Swapping side chains on a minibinder for a phage virion morphogenesis protein

The starting design was a 69-residue minibinder that lay across a phage virion morphogenesis protein from Burkholderiales, using a strand and two helices.

Target sequence: MIRYTVTFDAVQKAFTALEKGLLDARPLMKEVSFLMSDAVAENFEQGGRPKWLGLAPSRTKPSKLQQSGRLRNSIVQYWDASSALVGTNVVYARIHQEGGEIQFAPRSGTTRLRTNARGNLLRQGANGNLAVFARDSHKRVRTVRWTNESGWTVTIPARPFLQLTEDDNLQIEAAGQRYLQKLVE

Starting binder: MNPSFFIRLRLKKNSKGELIMSVEYISFFDNRKEAILEYLKDEYGIDIPDSGLSVEERLILAIQELKNQ

The binder's first strand paired with the target's backbone from Ser82 to Thr88. Its first helix rested against target Tyr92, Ile95 and Ile102, and its second against target Phe104, Phe133, Trp146 and Trp152. Every structure and outcome here was computed, and none was measured in a lab. Throughout, the swapped residues belong to the binder and the partners they touch belong to the target.

The first trial combined D42Q and I60N. Asp42 had formed a salt bridge with Arg70 and contacted Ser68 and Tyr92, while Ile60 lay against Phe104, Arg107, Trp146 and Asn148. No effect on affinity was expected, and the starting design remained the running best. Gln42 hydrogen-bonded to Arg70, and Asn60 to Asn148 while still touching Trp146. These polar contacts may have offset the lost charge pairing and packing.

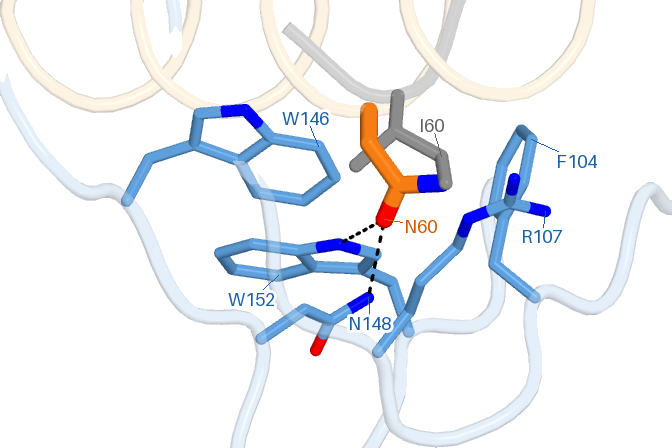
I60N near target Phe104, Trp146 and Asn148, with the old side chain gray, the new one orange and target residues blue. In every panel, a dashed line is a polar contact in that particular model; a bond that most other predictions lack is treated as absent in the text.

Trial 2 made I48M and L61I. Both original residues touched Phe133, and Leu61 also met Thr111 and Trp146. As modeled, the pair appeared to leave binding unaffected. The replacements kept the same partners, suggesting that this patch accepted greasy side chains of different shapes.

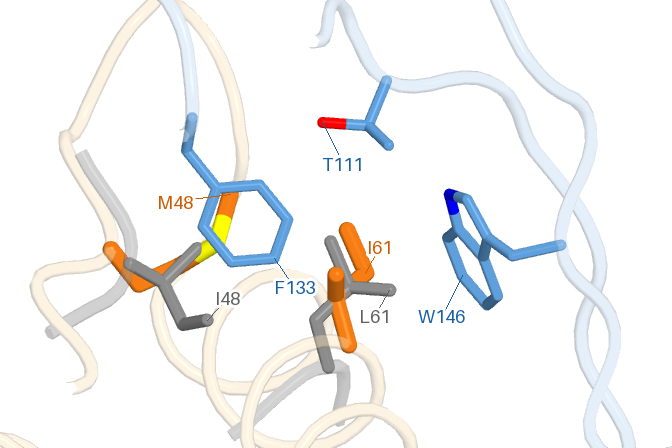
L61I and I48M with target Thr111, Phe133 and Trp146.

Trial 3 introduced F5Y, F29Y and I36Y. Phe5 had paired with the Thr88 backbone and nestled among Ala93, Arg94, Gln97, Phe161 and Leu162. Phe29 had no lasting partner, and Ile36 touched Ile95, Ile102 and Ile156. The predicted consequence for complex formation was a gain, and this became the running best. Tyr5 added a hydrogen bond to Glu98, Tyr29 reached Val91, and Tyr36 held Ile102 and Ile156. Binder Arg32 and Lys33 also settled against target Ile102. Broader coverage probably helped, though the trial could not single out a swap.

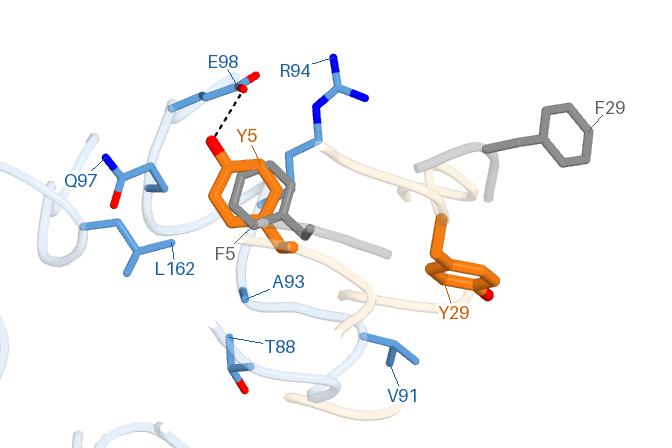
F5Y and F29Y near target Val91, Arg94 and Glu98.

Trial 4 tried E56F and E57Q. Each glutamate had formed a salt bridge with Arg107, with Glu56 also touching Phe104 and Glu57 touching Trp146. The predicted effect on affinity was strongly detrimental. Phe56 lay against Phe104, Arg107 and Trp146, while Gln57 turned to Thr111 and Phe133. The binder's loop also lost its hold on target Phe133 and Asp136. That disruption, alongside the missing charge pairing, may have outweighed the new packing.

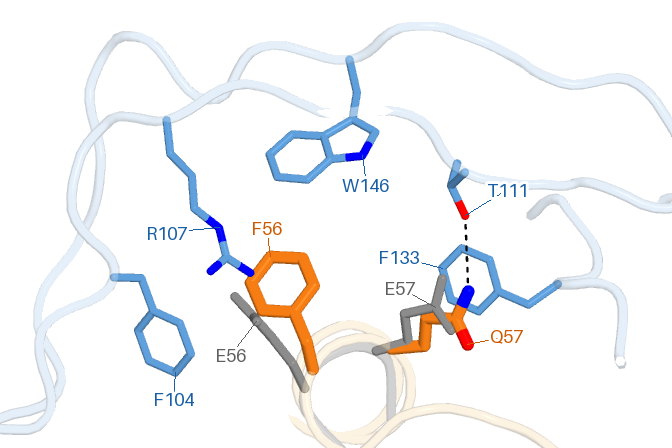
E56F and E57Q near target Phe104, Arg107 and Trp146, with the old binder overlaid on the new pose.

Trial 5 paired the reversion Y5F with S51A. Tyr5 had hydrogen-bonded to Glu98, and Ser51 to Asp136. Modeled binding appeared unchanged, so the running best kept both residues. Phe5 regained Phe161, and Ala51 only grazed its neighbors. Neither hydroxyl seemed essential, which suggested that the earlier gain owed more to positions 29 and 36.

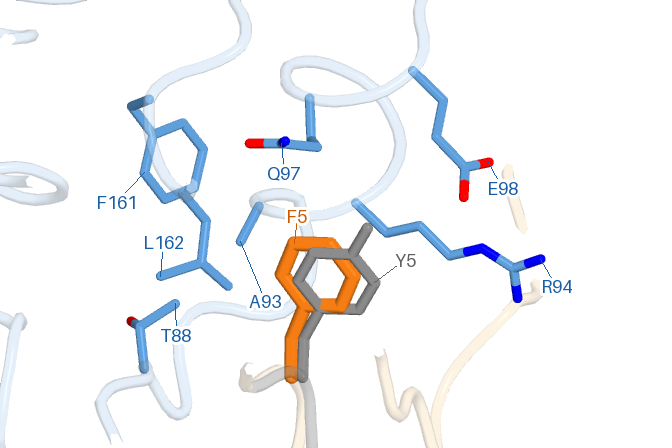
Y5F among target Arg94, Glu98, Phe161 and Leu162.

Trial 6 made L9H, R10Q and S51Q. Leu9 had touched Met36 and Ile172 while pairing with the Ala84 backbone, Arg10 had rested on Ser83, and Ser51 had bonded to Asp136. The prediction showed no real difference in complex formation. His9 kept the pairing and packing and added Val32, Gln10 stayed on Ser83, and Gln51 bonded to Thr111 and the backbones of Arg112 and Ala134. Histidine's ring apparently filled enough of leucine's space.

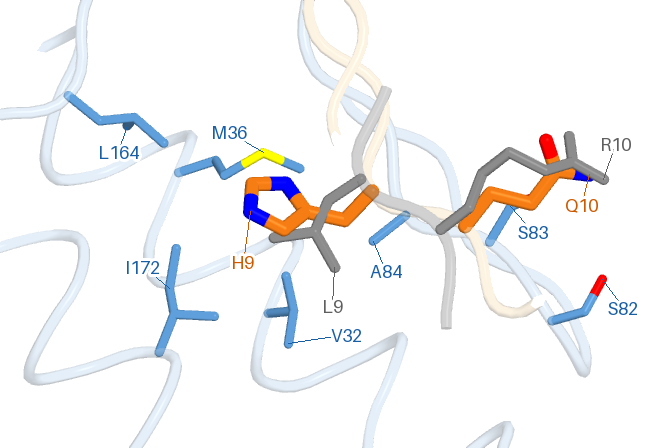
L9H and R10Q near target Met36, Ser83, Ala84 and Ile172.

Trial 7 combined S4V and V55E. Ser4 had hydrogen-bonded to the backbone of Thr88, and Val55 had no regular partner. The expected effect on affinity was beneficial, giving a new running best. Val4 preserved the strand pairing and leaned on Asn89, while Glu55 stayed clear of the target. Valine favors strands and may have steadied this one, but an indirect contribution from Glu55 could not be excluded.

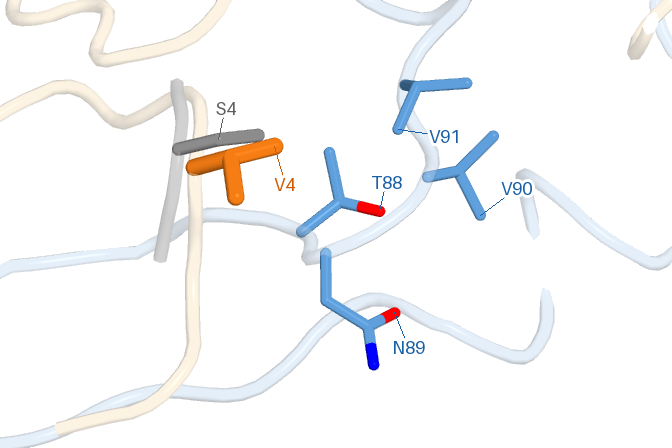
S4V beside target Thr88 and Asn89.

Trial 8 brought L59E and N68L. Leu59 had covered Ile102 and Phe104, and Asn68 had made a backbone hydrogen bond to Asn129. In the model, the swaps appeared to impair binding. The binder shifted, Glu59 ended up by Phe133, and Leu68 found no stable partner. Placing a charge against a greasy patch was a plausible cause, although the lost bond could also have mattered.

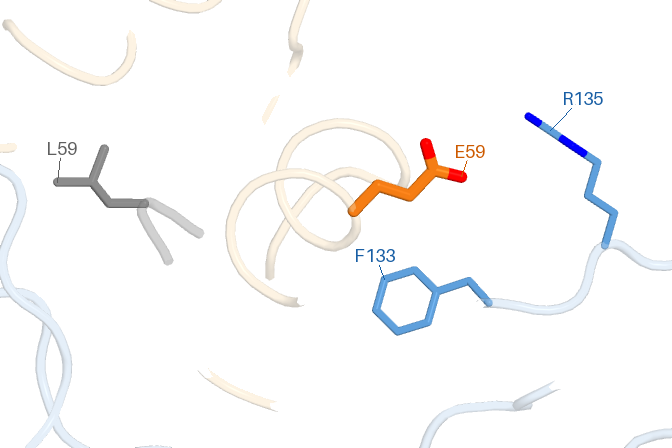
L59E near target Phe133 and Arg135, with the old binder overlaid on the new pose.

Trial 9 made S27D and E43I. Ser27 had touched Arg94, and Glu43 had hydrogen-bonded to Ser68 and its backbone. The computed result for complex formation was a loss. Asp27 gained a salt bridge to Arg94 but sat close to the negative Glu98, while Ile43 merely rested on Leu65. Repulsion and the missing Ser68 bonds probably cost more than the salt bridge returned.

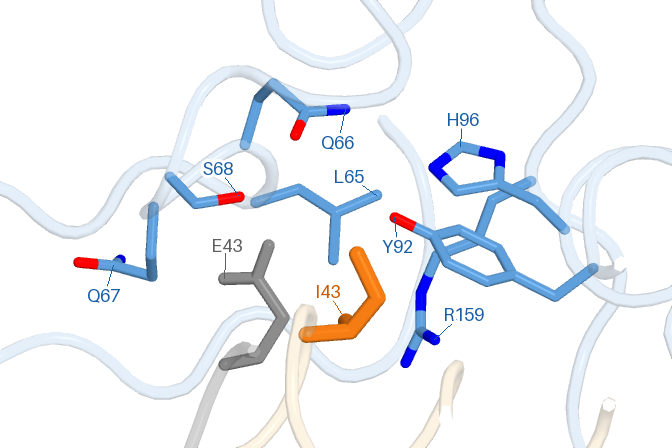
E43I near target Leu65, Gln67 and Ser68.

Trial 10 changed the first strand with V4D, F6Y and I7T. Val4 had touched Asn89, Phe6 had touched Leu85, and Ile7 had touched Val86 and Leu162. The effect on predicted affinity was detrimental. Backbone pairing survived and Tyr6 stayed on Leu85, but Thr7 no longer packed against Val86, and binder Leu9 left target Leu164 and Ile172. Aspartate suits strands poorly and threonine offers less greasy surface, so either may have loosened the fit.

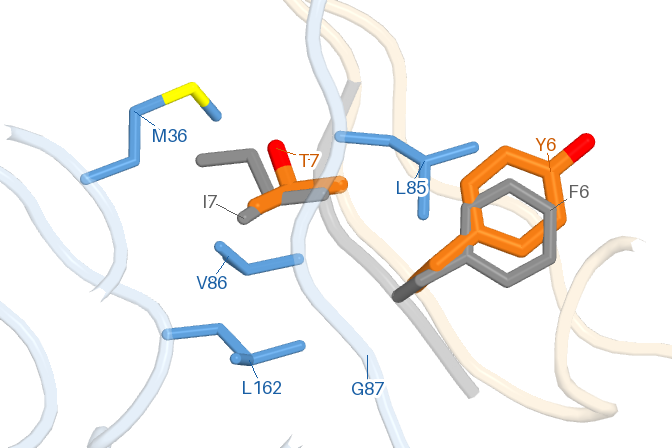
I7T and F6Y with target Leu85, Val86 and Leu162.

Trial 11 altered the second helix with I60N, L61A and E65T. Ile60 had touched Phe104, Arg107 and Trp146, and Leu61 had touched Thr111, Phe133 and Trp146. Glu65 had contacted Phe133 and the Ala131 backbone. The modeled swaps appeared to weaken binding. Asn60 and Thr65 had no consistent partners, and Ala61 just brushed Trp146. Since I60N had been tolerated in the first trial, the likelier problem was the other swaps or the combined loss of bulk.

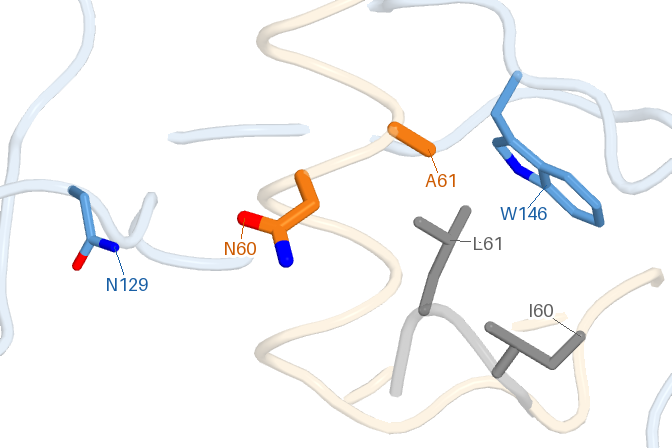
I60N and L61A near target Asn129 and Trp146, with the old binder overlaid on the new pose.

Trial 12 tried L53T and E65Y. Leu53 had only skimmed Thr110 and Thr111, while Glu65 met Ala131 and Phe133. Predicted complex formation was essentially the same. Thr53 stayed off the target, and Tyr65 kept glutamate's partners while adding Leu130 and a hydrogen bond to Gln124. Position 65 seemed to need reach more than charge.

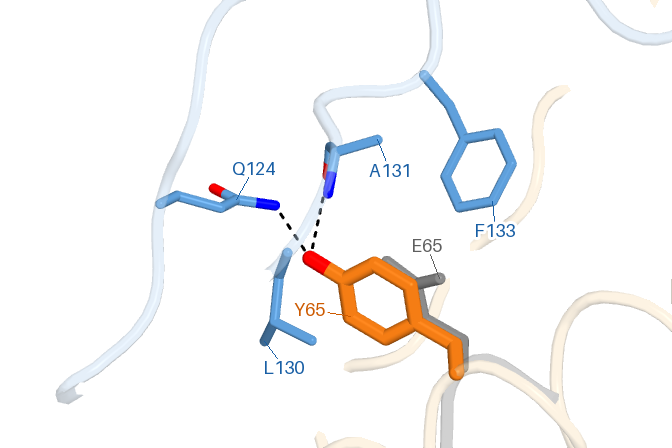
E65Y with target Gln124, Leu130, Ala131 and Phe133.

Trial 13 combined V4T and R32L. Val4 had leaned on Asn89, and Arg32 had lain along Ile95 while hydrogen-bonding to the Glu101 backbone. The expected effect on affinity was severely detrimental. Thr4 kept the strand pairing and added hydrogen bonds, whereas Leu32 touched Ile95 and Ile102 but lost the Glu101 bond. Losing that anchor or valine's packing may have hurt, though the contacts did not explain so large a drop.

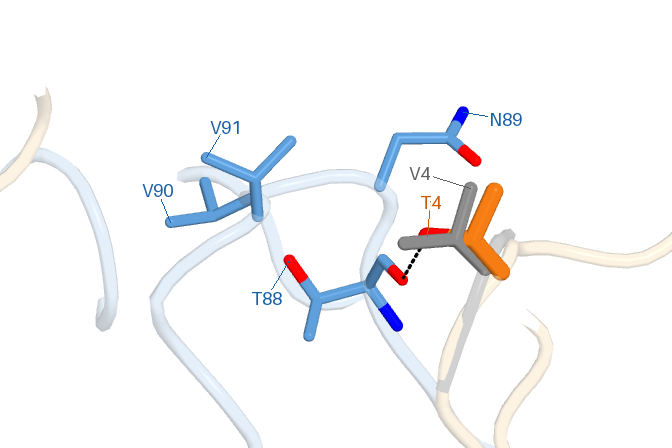
V4T beside target Thr88 and Asn89.

Trial 14 made I7R, E56Y and E57W. Ile7 had touched Val86 and Leu162, Glu56 had met Phe104 and formed a salt bridge with Arg107, and Glu57 had rested on Arg107 and Trp146. Binding appeared unaffected in the model. Arg7 reached Leu162 and Leu164, probably standing in for isoleucine with its long carbon chain. Tyr56 packed widely and hydrogen-bonded to Asn148 and Trp152, while Trp57 met Phe133 and Trp146. These contacts, richer than those in trial 4, apparently made the salt bridge dispensable.

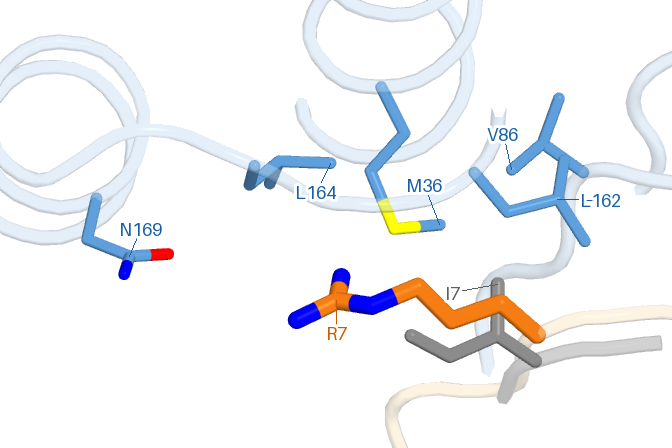
I7R near target Val86, Leu162 and Leu164.

Trial 15 paired Y25M with K67L. Tyr25 had lain against Leu162 and bonded to its backbone, while Lys67 scarcely reached Trp152. No difference in complex formation was predicted. Met25 retained the packing without the bond, and Leu67 remained marginal, so that bond seemed to contribute little.

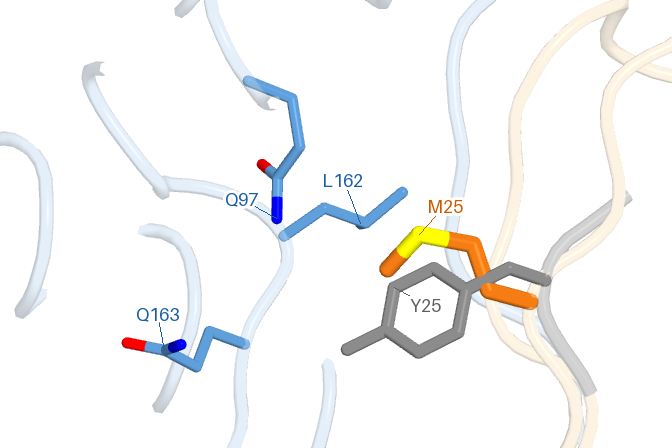
Y25M with target Gln97, Leu162 and Gln163.

Trial 16 introduced R32H, E43R and D47A. Arg32 had contacted Ile95 and the Glu101 backbone, Glu43 had bonded to Ser68, and Asp47 had grazed Arg135. The computed effect on affinity was again sharply detrimental. The binder moved, with His32 against Arg94, Ile95 and Ile102, Arg43 hardly touching Gln67, and Ala47 out of contact. The Glu101 and Ser68 bonds were gone, echoing trials 13 and 9, which suggested that they helped position the first helix.

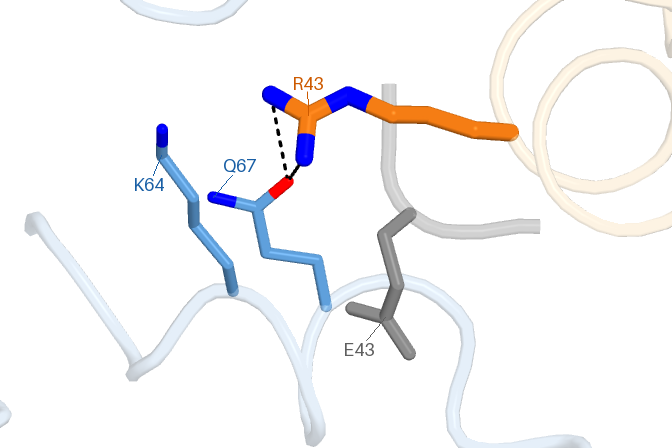
E43R near target Lys64 and Gln67, with the old binder overlaid on the new pose.

Trial 17 made L11I, A35S and D47E. Leu11 had touched Met29 and paired with Ser82, Ala35 had sat on Tyr92, and Asp47 had lightly touched Arg135. As modeled, the set appeared to impair binding. Ile11 kept Met29 and the pairing, Ser35 bonded to the Val91 backbone, and Glu47 formed a salt bridge with Arg135. However, binder Leu9 slipped away from target Met36, Leu164 and Ile172. A similar slip had been tolerated in trial 14, so the contacts left the cause unclear.

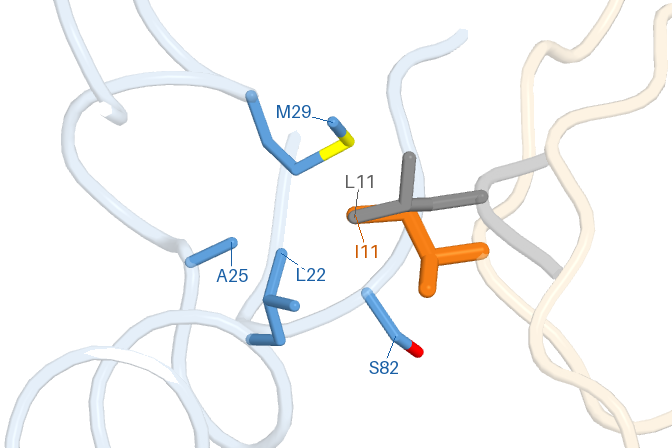
L11I near target Leu22, Met29 and Ser82.

The best design overall came from trial 7 and carried S4V, F5Y, F29Y, I36Y and V55E. It was predicted to bind far better than the start, with a confidently modeled interface.

Final binder: MNPVYFIRLRLKKNSKGELIMSVEYISFYDNRKEAYLEYLKDEYGIDIPDSGLSEEERLILAIQELKNQ

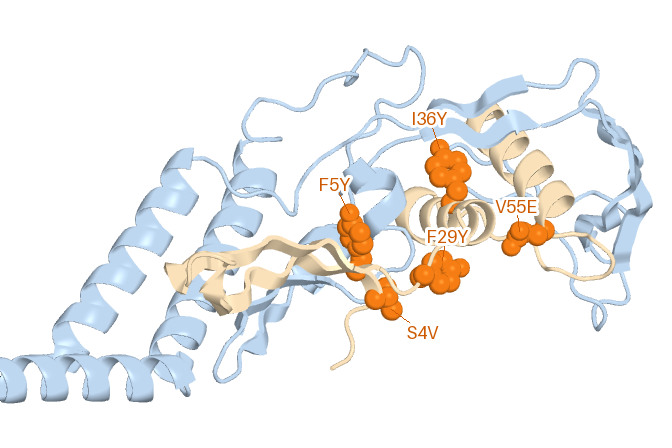
The final complex, with the target pale blue, the binder pale orange and side chains differing from the start as orange spheres.

For this target, the predictions favored a binder strand paired along target Ser82 to Thr88. That strand did best with valine at position 4, an aromatic ring at 5, and side chains with substantial nonpolar surface at 7, 9 and 11. Around the first helix, they favored tyrosines at binder positions 29 and 36, facing target Val91, Ile102 and Ile156, with binder Arg32 and Glu43 retained for hydrogen bonds to target Glu101 and Ser68.

On the second helix, the predictions favored greasy bulk at positions 59 to 61 and a long side chain at 65, covering target Phe104, Phe133 and Trp146. Binder positions 56 and 57 could be glutamates near target Arg107, or tyrosine and tryptophan together. Because swaps came in groups, these preferences remained inferences. The changes to avoid were a charge at 59, shrinking several packing residues at once, and giving up the first helix's hydrogen bonds. A new salt bridge elsewhere did not guarantee better predicted binding.